# Mutating a nanobody against the toxin ParE1

The target was the toxin ParE1 from Caulobacter: MKPYRLSRRAKADLDDIWTYSEQRWGVEQAADYARELQATIEMIAEHPGMGQPDENLRAGYRRCASGSHVVFYRVGVRVEIIRVLHQSMNARAHLG

The starting nanobody, numbered sequentially along its chain rather than by an antibody scheme, was: EVQLVESGGGLVQAGGSLRLSCVASGITSSLKYMAWYRQPPGNERDWVATIMNSYSHYADSVKGRFTVSRDNAKNTLYLQMNSLEPEDTATYYCWDHNRRIWGQGTLVTVSS

Here is the predicted structure of the unmutated complex.
């Protein structure tokens, strides 16, 4: 592990994305989507500058798109993945 | 056995363009998650651009000027660099995320 940490909420987000994607598109497409999302998270951990600063949302936060979702993270001792939200969601409302 | 070889670097005047290539050899499956990095003289390697299956990401310093693309029929990753500035001078490396390998680099020098 351990170039990054998933918050408890981010882990739940990923579980929900899987369930939704499997129901909508089936297991093969859901797996492809999940692999790309996982690769995005891993690449963020390797180079945290890959995403964009999102200081208007919260100081120190960054965001990086992956498909129809946005990965929200911060950089500390190591990268912490805070949330993974659908691009249509209001990030301010869900980061409380 | 798998190797990435960059090419297309050289000397160019500010405002000019270059197209870098990164050819993968020895692979048994297509290229997927790839990236370009650059190392300016005397500095650390910085991220430039990433290409995924359905989208790409760019460092702020290169947005609108650089375009990453991939041709899986040729096992080749490209970086089109336009409106080059002296600050773009660096050795450019490609990175294959799934295979965790670097290319050997190609030098780009942008003169004023």
């Amino acid at each position: 592990m351990k170039p990054y940490r998933l918050s408890r909420r981010a882990k739940a987000d990923l579980d929900d994305i899987w369930t939704y994607s499997e129901q909508r598109w089936g297991v093969e497409q859901a797996a492809d989507y999940a692999r790309e999302l996982q690769a995005t998270i891993e690449m963020i951990a390797e180079h945290p500058g890959m995403g964009q600063p999102d200081e208007n949302l919260r100081a120190g936060y960054r965001r990086c798109a992956s498909g129809s979702h946005v990965v929200f993270y911060r950089v500390g001792v190591r990268v912490e993945i805070i949330r993974v939200l659908h691009q249509s969601m209001n990030a301010r409302a869900h980061l409380g | 056995e798998v190797q990435l070889v960059e090419s297309g670097g050289g000397l160019v005047q500010a405002g000019g363009s270059l197209r870098l290539s990164c050819v993968a050899s020895g692979i048994t499956s297509s290229l997927k998650y790839m990236a370009w990095y650059r190392q300016p003289p005397g500095n650390e390697r910085d991220w430039v651009a990433t290409i995924m299956n359905s989208y790409s990401h760019y460092a702020d310093s290169v947005k609108g000027r650089f375009t990453v693309s991939r041709d899986n029929a040729k096992n080749t990753l490209y970086l089109q660099m336009n409106s080059l500035e002296p600050e773009d001078t660096a050795t450019y490396y490609c990175w294959d995320h799934n295979r965790r390998i670097w290319g050997q680099g190609t030098l780009v020098t942008v003169s004023s």

All structures and outcomes below were predicted computationally, and none has been tested by experiment.

## Asn53Pro

The starting design served as the first template. Its Asn53, in CDR2, rested against Glu36 on a target helix and hydrogen-bonded to it through the backbone. With Asn53Pro, the binder was expected to bind far less tightly. No reliable complex emerged. Proline lacks a backbone amide hydrogen and restricts loop shape, and either property could have disturbed this contact.

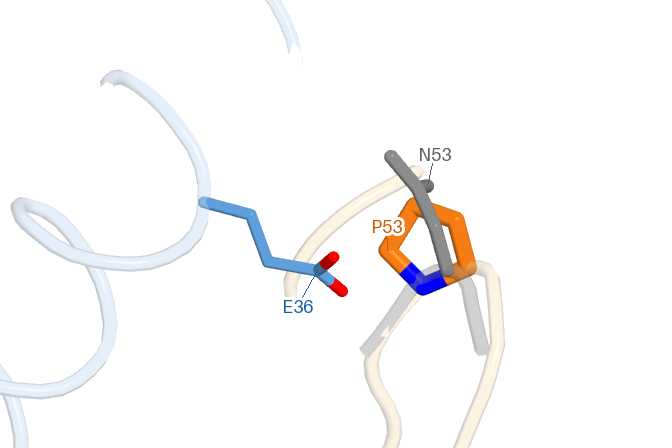
Asn53Pro overlaid on the template's pose near target Glu36, with the old side chain gray, the new one orange and target residues blue. In every panel, a dashed line is a polar contact in that particular model; some don't hold up in repeat predictions, and the text doesn't count them.

## Met52Phe + Ser54Thr

In the same loop, Met52 lay across target Glu36, Ala39, Thr40 and Met43, while Ser54 made a backbone hydrogen bond to Glu36. The predicted interface for Met52Phe + Ser54Thr was much worse than the template's. The variant could not be placed with confidence. A rigid ring may have fitted poorly where flexible methionine had lain, but the two mutations were not tested separately.

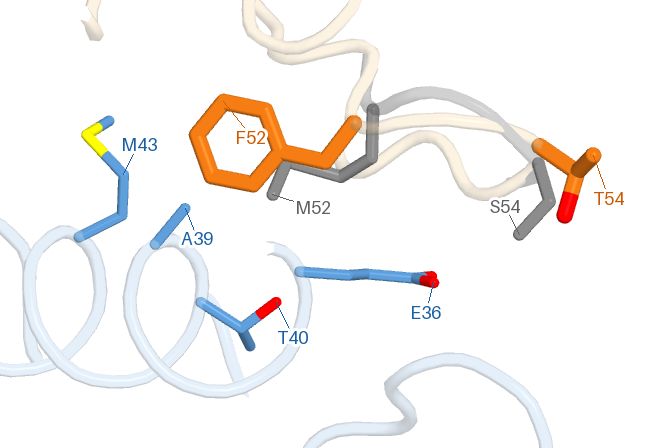
Met52Phe + Ser54Thr with target Glu36, Ala39, Thr40 and Met43.

## Asn53Val

Valine next replaced the binder's Asn53, the neighbor of target Glu36. The computed verdict on Asn53Val was much worse, again without a dependable binding position. Valine retains its backbone amide hydrogen, so the loss of a polar side chain was a possible cause.

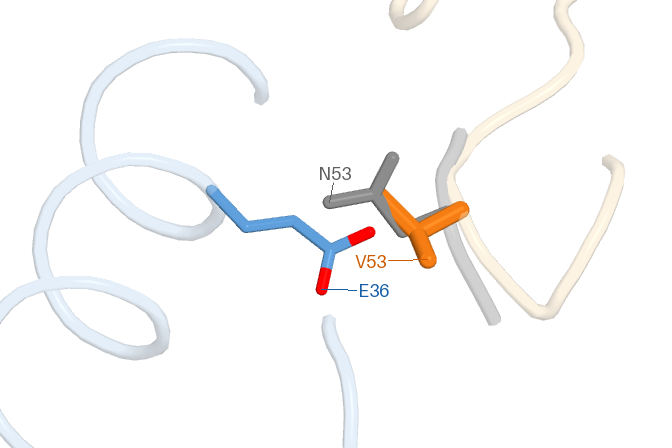
Asn53Val overlaid on the template's pose beside target Glu36.

## Asn98Phe

Asn98, in CDR3, had no consistent contact with the target. Asn98Phe appeared to leave predicted affinity about where it was. The ring reached target Arg35 and Ala39, and binder Lys32 gained a salt bridge to Glu36, but binder Trp47, Thr50 and Met52 each lost a contact. Gains and losses may have cancelled, and the template was retained.

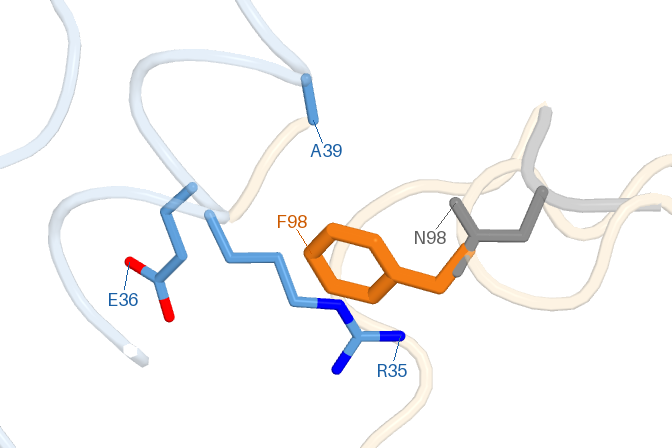
Asn98Phe with target Arg35, Glu36 and Ala39.

## Met52Ile

This variant changed only the binder's Met52, which spanned the target helix from Glu36 to Met43. Met52Ile made the binder stickier toward the target in the prediction. Isoleucine touched just Thr40 and Met43, and binder Asn53 exchanged its backbone hydrogen bond to Glu36 for one from its side chain. A compact, less flexible hydrophobic residue may have seated better on the helix despite its shorter reach. This variant became the template.

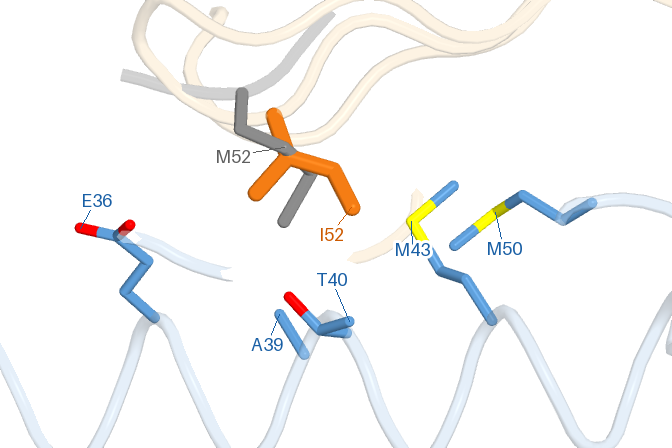
Met52Ile with target Glu36, Ala39, Thr40, Met43 and Met50.

## Tyr33Trp

The binder's Tyr33, in CDR1, had leaned on target Glu36 and Ala39 in the starting complex. With Tyr33Trp, binding was expected to be much weaker. No credible arrangement was found, suggesting that the larger indole had too little room against the helix.

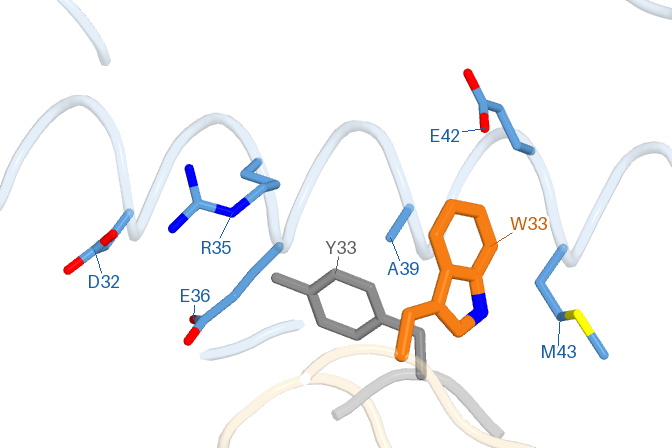
Tyr33Trp with target Asp32, Arg35, Glu36, Ala39, Glu42 and Met43.

## His97Tyr

His97, in CDR3, touched target Ala39, Glu42 and Met43 and hydrogen-bonded to Glu42 and Glu46. The modelled interface for His97Tyr was far poorer than the template's, and the binder's position became uncertain. Tyrosine is longer than histidine and carries its polar group at the tip, so it probably could not combine the same close fit with bonding to the glutamates.

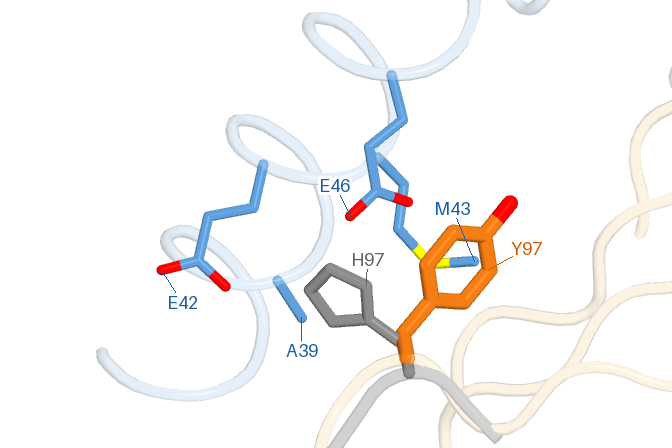
His97Tyr overlaid on the template's pose near target Ala39, Glu42, Met43 and Glu46.

## Thr28Gly + Tyr55Asn

Thr28, in CDR1, made no lasting target contact. Tyr55, in CDR2, lay against target Gly67, in the loop following a strand, and hydrogen-bonded to its backbone. The prediction for Thr28Gly + Tyr55Asn came out better.

Asn55 preserved the bond to Gly67 and touched target Ala65, while Gly28 stayed out of contact. Binder Tyr33 gained a hydrogen bond to the Glu36 backbone and framework Tyr37 gained one to target His47, although His97 lost its bond to Glu46. A smaller polar residue may have suited the strand, or glycine may have relaxed CDR1. Neither could be credited alone, and both entered the template.

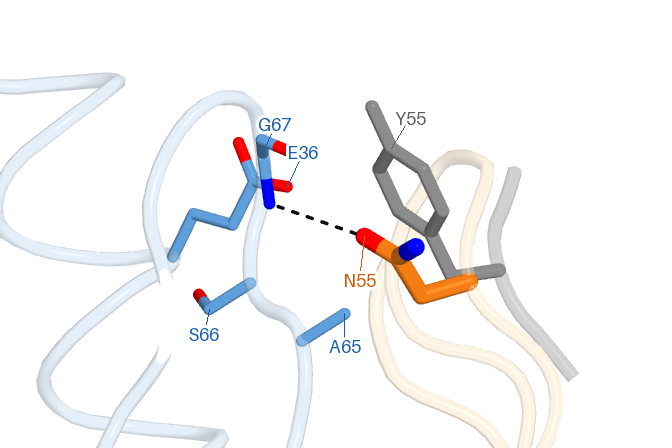
Tyr55Asn with target Glu36, Ala65, Ser66 and Gly67.

## Arg100Lys

Arg100, in CDR3, formed a salt bridge with target Glu42. Arg100Lys seemed to leave computed affinity essentially unchanged. Lysine kept the charge but only grazed Glu42, implying that the bridge contributed little. Arginine stayed in the template.

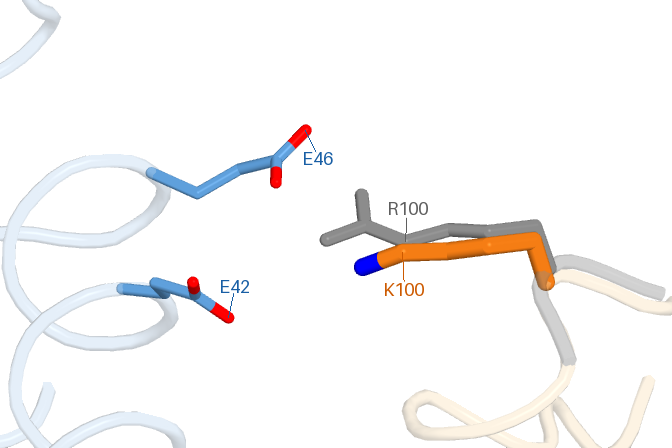
Arg100Lys with target Glu42 and Glu46.

## Tyr33Ala

The binder's Tyr33 now contacted target Arg35, Glu36 and Ala39 and hydrogen-bonded to the Glu36 backbone. Tyr33Ala rendered the modelled binder much stickier.

Alanine merely brushed Glu36 and Ala39, but binder Lys32 and Ile52 both came into contact with Glu36, and Asn53 traded a hydrogen bond to Glu36 for one to target Ser66. The tyrosine had probably crowded the helix and kept its neighbors from settling, which would also explain the tryptophan result. This variant became the template.

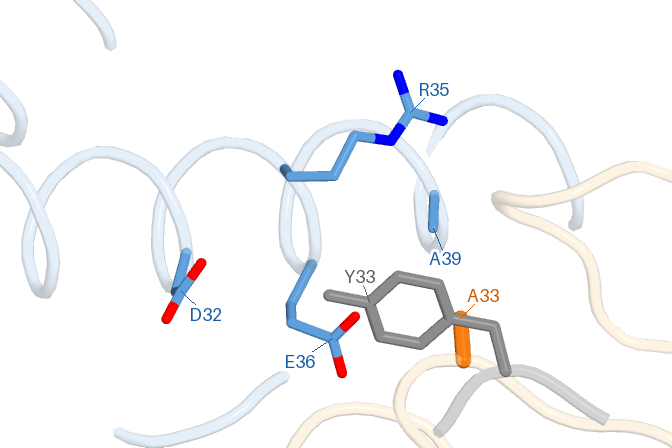
Tyr33Ala with target Asp32, Arg35, Glu36 and Ala39.

## His57Tyr

His57, in CDR2, lay against target Met50 and Cys64 and hydrogen-bonded to the backbone of Ala65 on the strand. With His57Tyr, the binder was expected to bind about as tightly as before. Tyrosine reproduced these interactions, with some reshuffling elsewhere, so either polar ring appeared to serve. Histidine was retained.

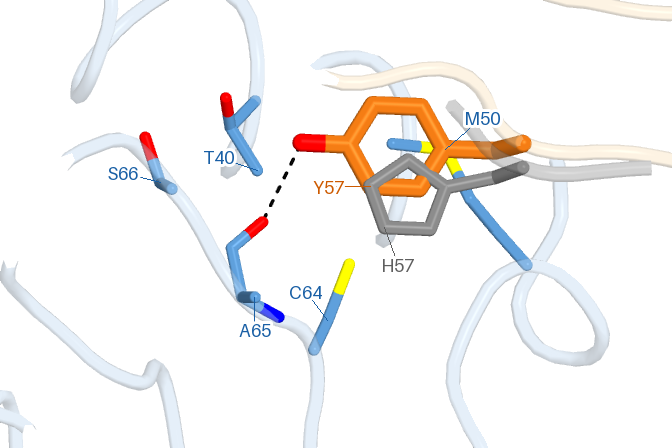
His57Tyr with target Thr40, Met50, Cys64, Ala65 and Ser66.

## Ile52Val + Asn98Ile

In this template, Ile52 covered target Glu36, Ala39 and Met43, and Asn98 touched Arg35 and hydrogen-bonded to Glu36. The predicted interface for Ile52Val + Asn98Ile was much worse than the template's.

Valine reached only Glu36, Ile98 made no stable contact, and binder Asn53 pulled away from target Ser66. Lost hydrophobic contact at binder position 52, the lost hydrogen bond at 98, or both could have been responsible.

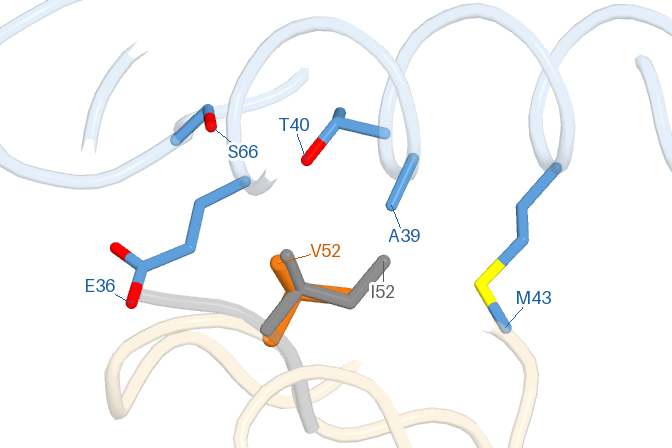
Ile52Val with target Glu36, Ala39, Thr40, Met43 and Ser66.

## Ala33His + Asn98Trp

These mutations enlarged binder Ala33, which lightly touched target Glu36 and Ala39, and Asn98, which met Arg35 and Glu36. The computed verdict on Ala33His + Asn98Trp was far worse.

His33 contacted Ala39 and Trp98 contacted Arg35, but the hydrogen bond from position 98 to Glu36 disappeared, as did the hold of binder Asn53 on target Ser66. Renewed crowding at position 33 would fit the earlier variants, although the tryptophan could also have contributed.

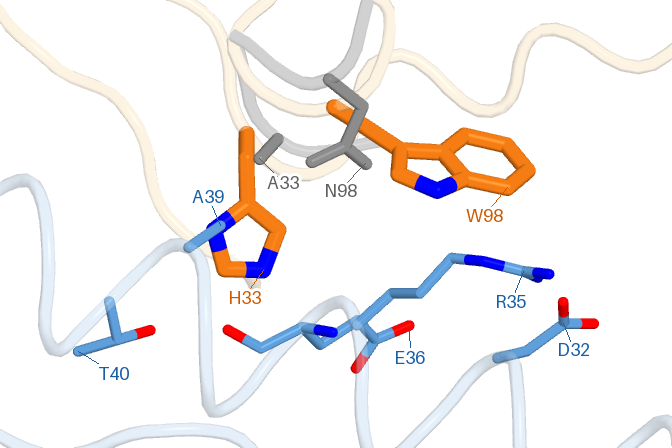
Ala33His + Asn98Trp with target Asp32, Arg35, Glu36, Ala39 and Thr40.

## His57Ile

Isoleucine replaced binder His57, the ring that met target Met50, Cys64 and the Ala65 backbone. His57Ile appeared to leave predicted affinity much lower. Only the Met50 contact survived, and binder Asn53 lost touch with target Ser66. Since tyrosine had been tolerated, this site probably needed a flat side chain able to hydrogen-bond to the strand, and hydrophobicity alone was insufficient.

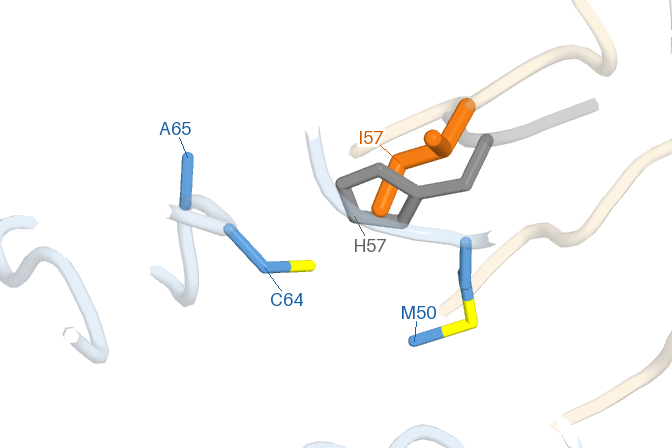
His57Ile with target Met50, Cys64 and Ala65.

## Asn53Thr + Asn55Pro

Binder Asn53 touched target Glu36, Ser66 and Gly67, hydrogen-bonding to the first two. Asn55 touched Ala65 and bonded to the Gly67 backbone. Asn53Thr + Asn55Pro made the binder neither noticeably more nor less sticky in the prediction.

Thr53 lay against Ser66 and Pro55 against Ala65. The asparagines' hydrogen bonds were gone, but binder Ser54 formed a backbone-to-backbone bond with Gly67, which may have compensated. Threonine is branched like valine, so branching alone was unlikely to explain the Asn53Val result, though the template and position 55 differed here. The pair was not adopted.

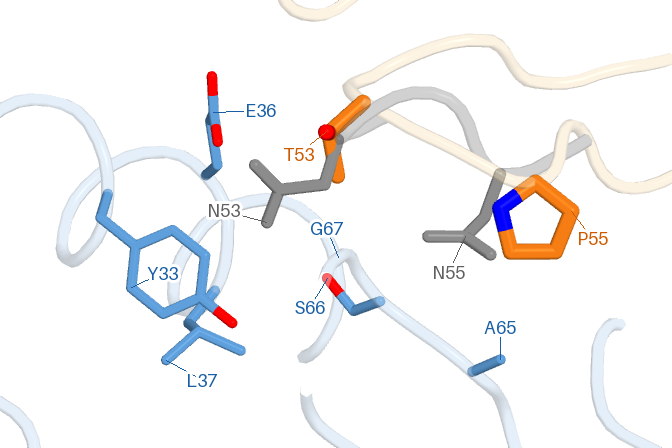
Asn53Thr + Asn55Pro with target Tyr33, Glu36, Leu37, Ala65, Ser66 and Gly67.

## His97Phe + Arg100Thr

Both CDR3 residues engaged target Glu42: His97 by a hydrogen bond, while also touching Ala39 and Met43, and Arg100 by a salt bridge. With His97Phe + Arg100Thr, the binder was expected to bind far less tightly. No trustworthy complex was obtained. The result for His97Tyr made the loss of histidine the likelier cause, but this pair did not isolate it.

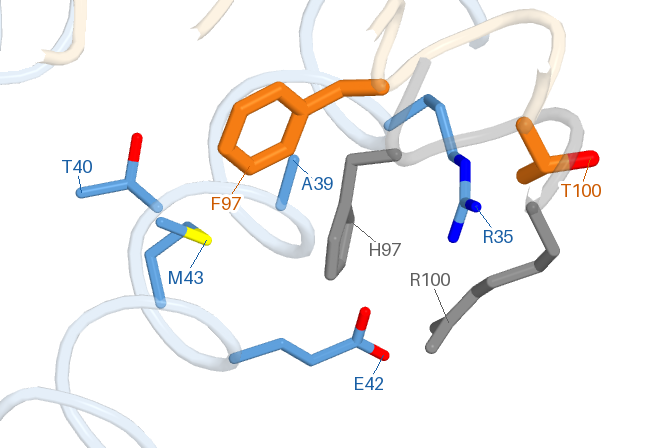
His97Phe + Arg100Thr with target Arg35, Ala39, Thr40, Glu42 and Met43.

## Arg100Lys on the Ala33 template

Lysine was tried again in place of binder Arg100, which still paired with target Glu42. The predicted interface for Arg100Lys was roughly equal to the template's. As before, lysine scarcely reached the glutamate, apparently at little cost, and it was not carried forward.

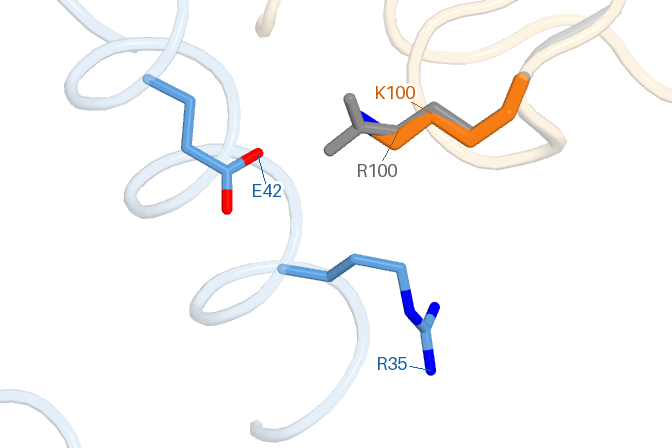
Arg100Lys with target Arg35 and Glu42.

## Arg100Met

Methionine removed the positive charge with which binder Arg100 paired with target Glu42. The computed verdict on Arg100Met was no real difference, and the template stood. Met100 had no persistent target contact, which suggested that even the charge was dispensable. Exposed salt bridges often add little because water solvates both partners well.

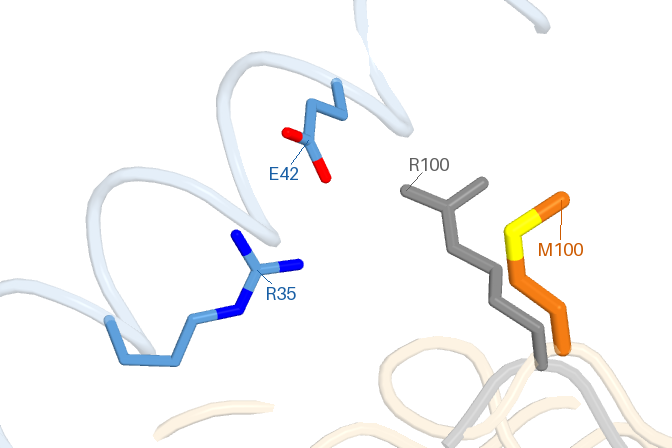
Arg100Met with target Arg35 and Glu42.

## The resulting design

The best design overall carried Thr28Gly + Tyr33Ala + Met52Ile + Tyr55Asn. It had a confidently modelled interface and was predicted to bind far better than the starting nanobody.

Its sequence was: EVQLVESGGGLVQAGGSLRLSCVASGIGSSLKAMAWYRQPPGNERDWVATIINSNSHYADSVKGRFTVSRDNAKNTLYLQMNSLEPEDTATYYCWDHNRRIWGQGTLVTVSS

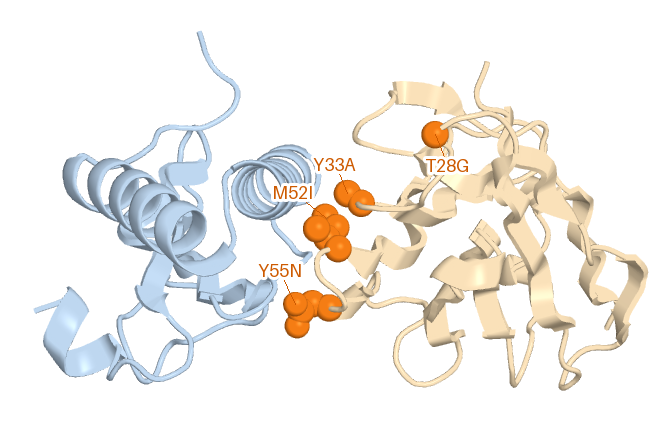
The whole final complex, with the target pale blue, the binder pale orange and the side chains that differ from the start as orange spheres.

## What the predictions favored against ParE1

Along the target helix from Asp32 to Met43, the predictions favored close fit over bulk. Alanine was best at binder position 33, where every ring tried belonged to a poorer design. Isoleucine suited position 52, against target Ala39 and Met43, while phenylalanine and valine appeared only in unfavorable pairs. Histidine at binder position 97 combined contact with those same residues and a hydrogen bond to Glu42, and neither variant with a larger ring there held up.

At the target strand and adjoining loop, Cys64 to Gly67, the predictions favored hydrogen bonds to the backbone. Binder position 57 accepted histidine or tyrosine but not isoleucine. Asparagines served at 53 and 55, with threonine and proline tolerated together, whereas proline or valine alone at 53 was strongly disfavored.

Binder Tyr37, Trp47 and Thr50 covered target His47, Met50 and Met43, Lys32 paired with target Asp32, and Asn98 bonded to Glu36. The first four were never mutated, and no replacement at 98 brought a gain. Position 100 was permissive despite its salt bridge. The predictions thus favored a compact face against the helix and polar partners for the strand, avoiding added bulk at binder positions 33 and 97 and purely nonpolar side chains at 53 and 57.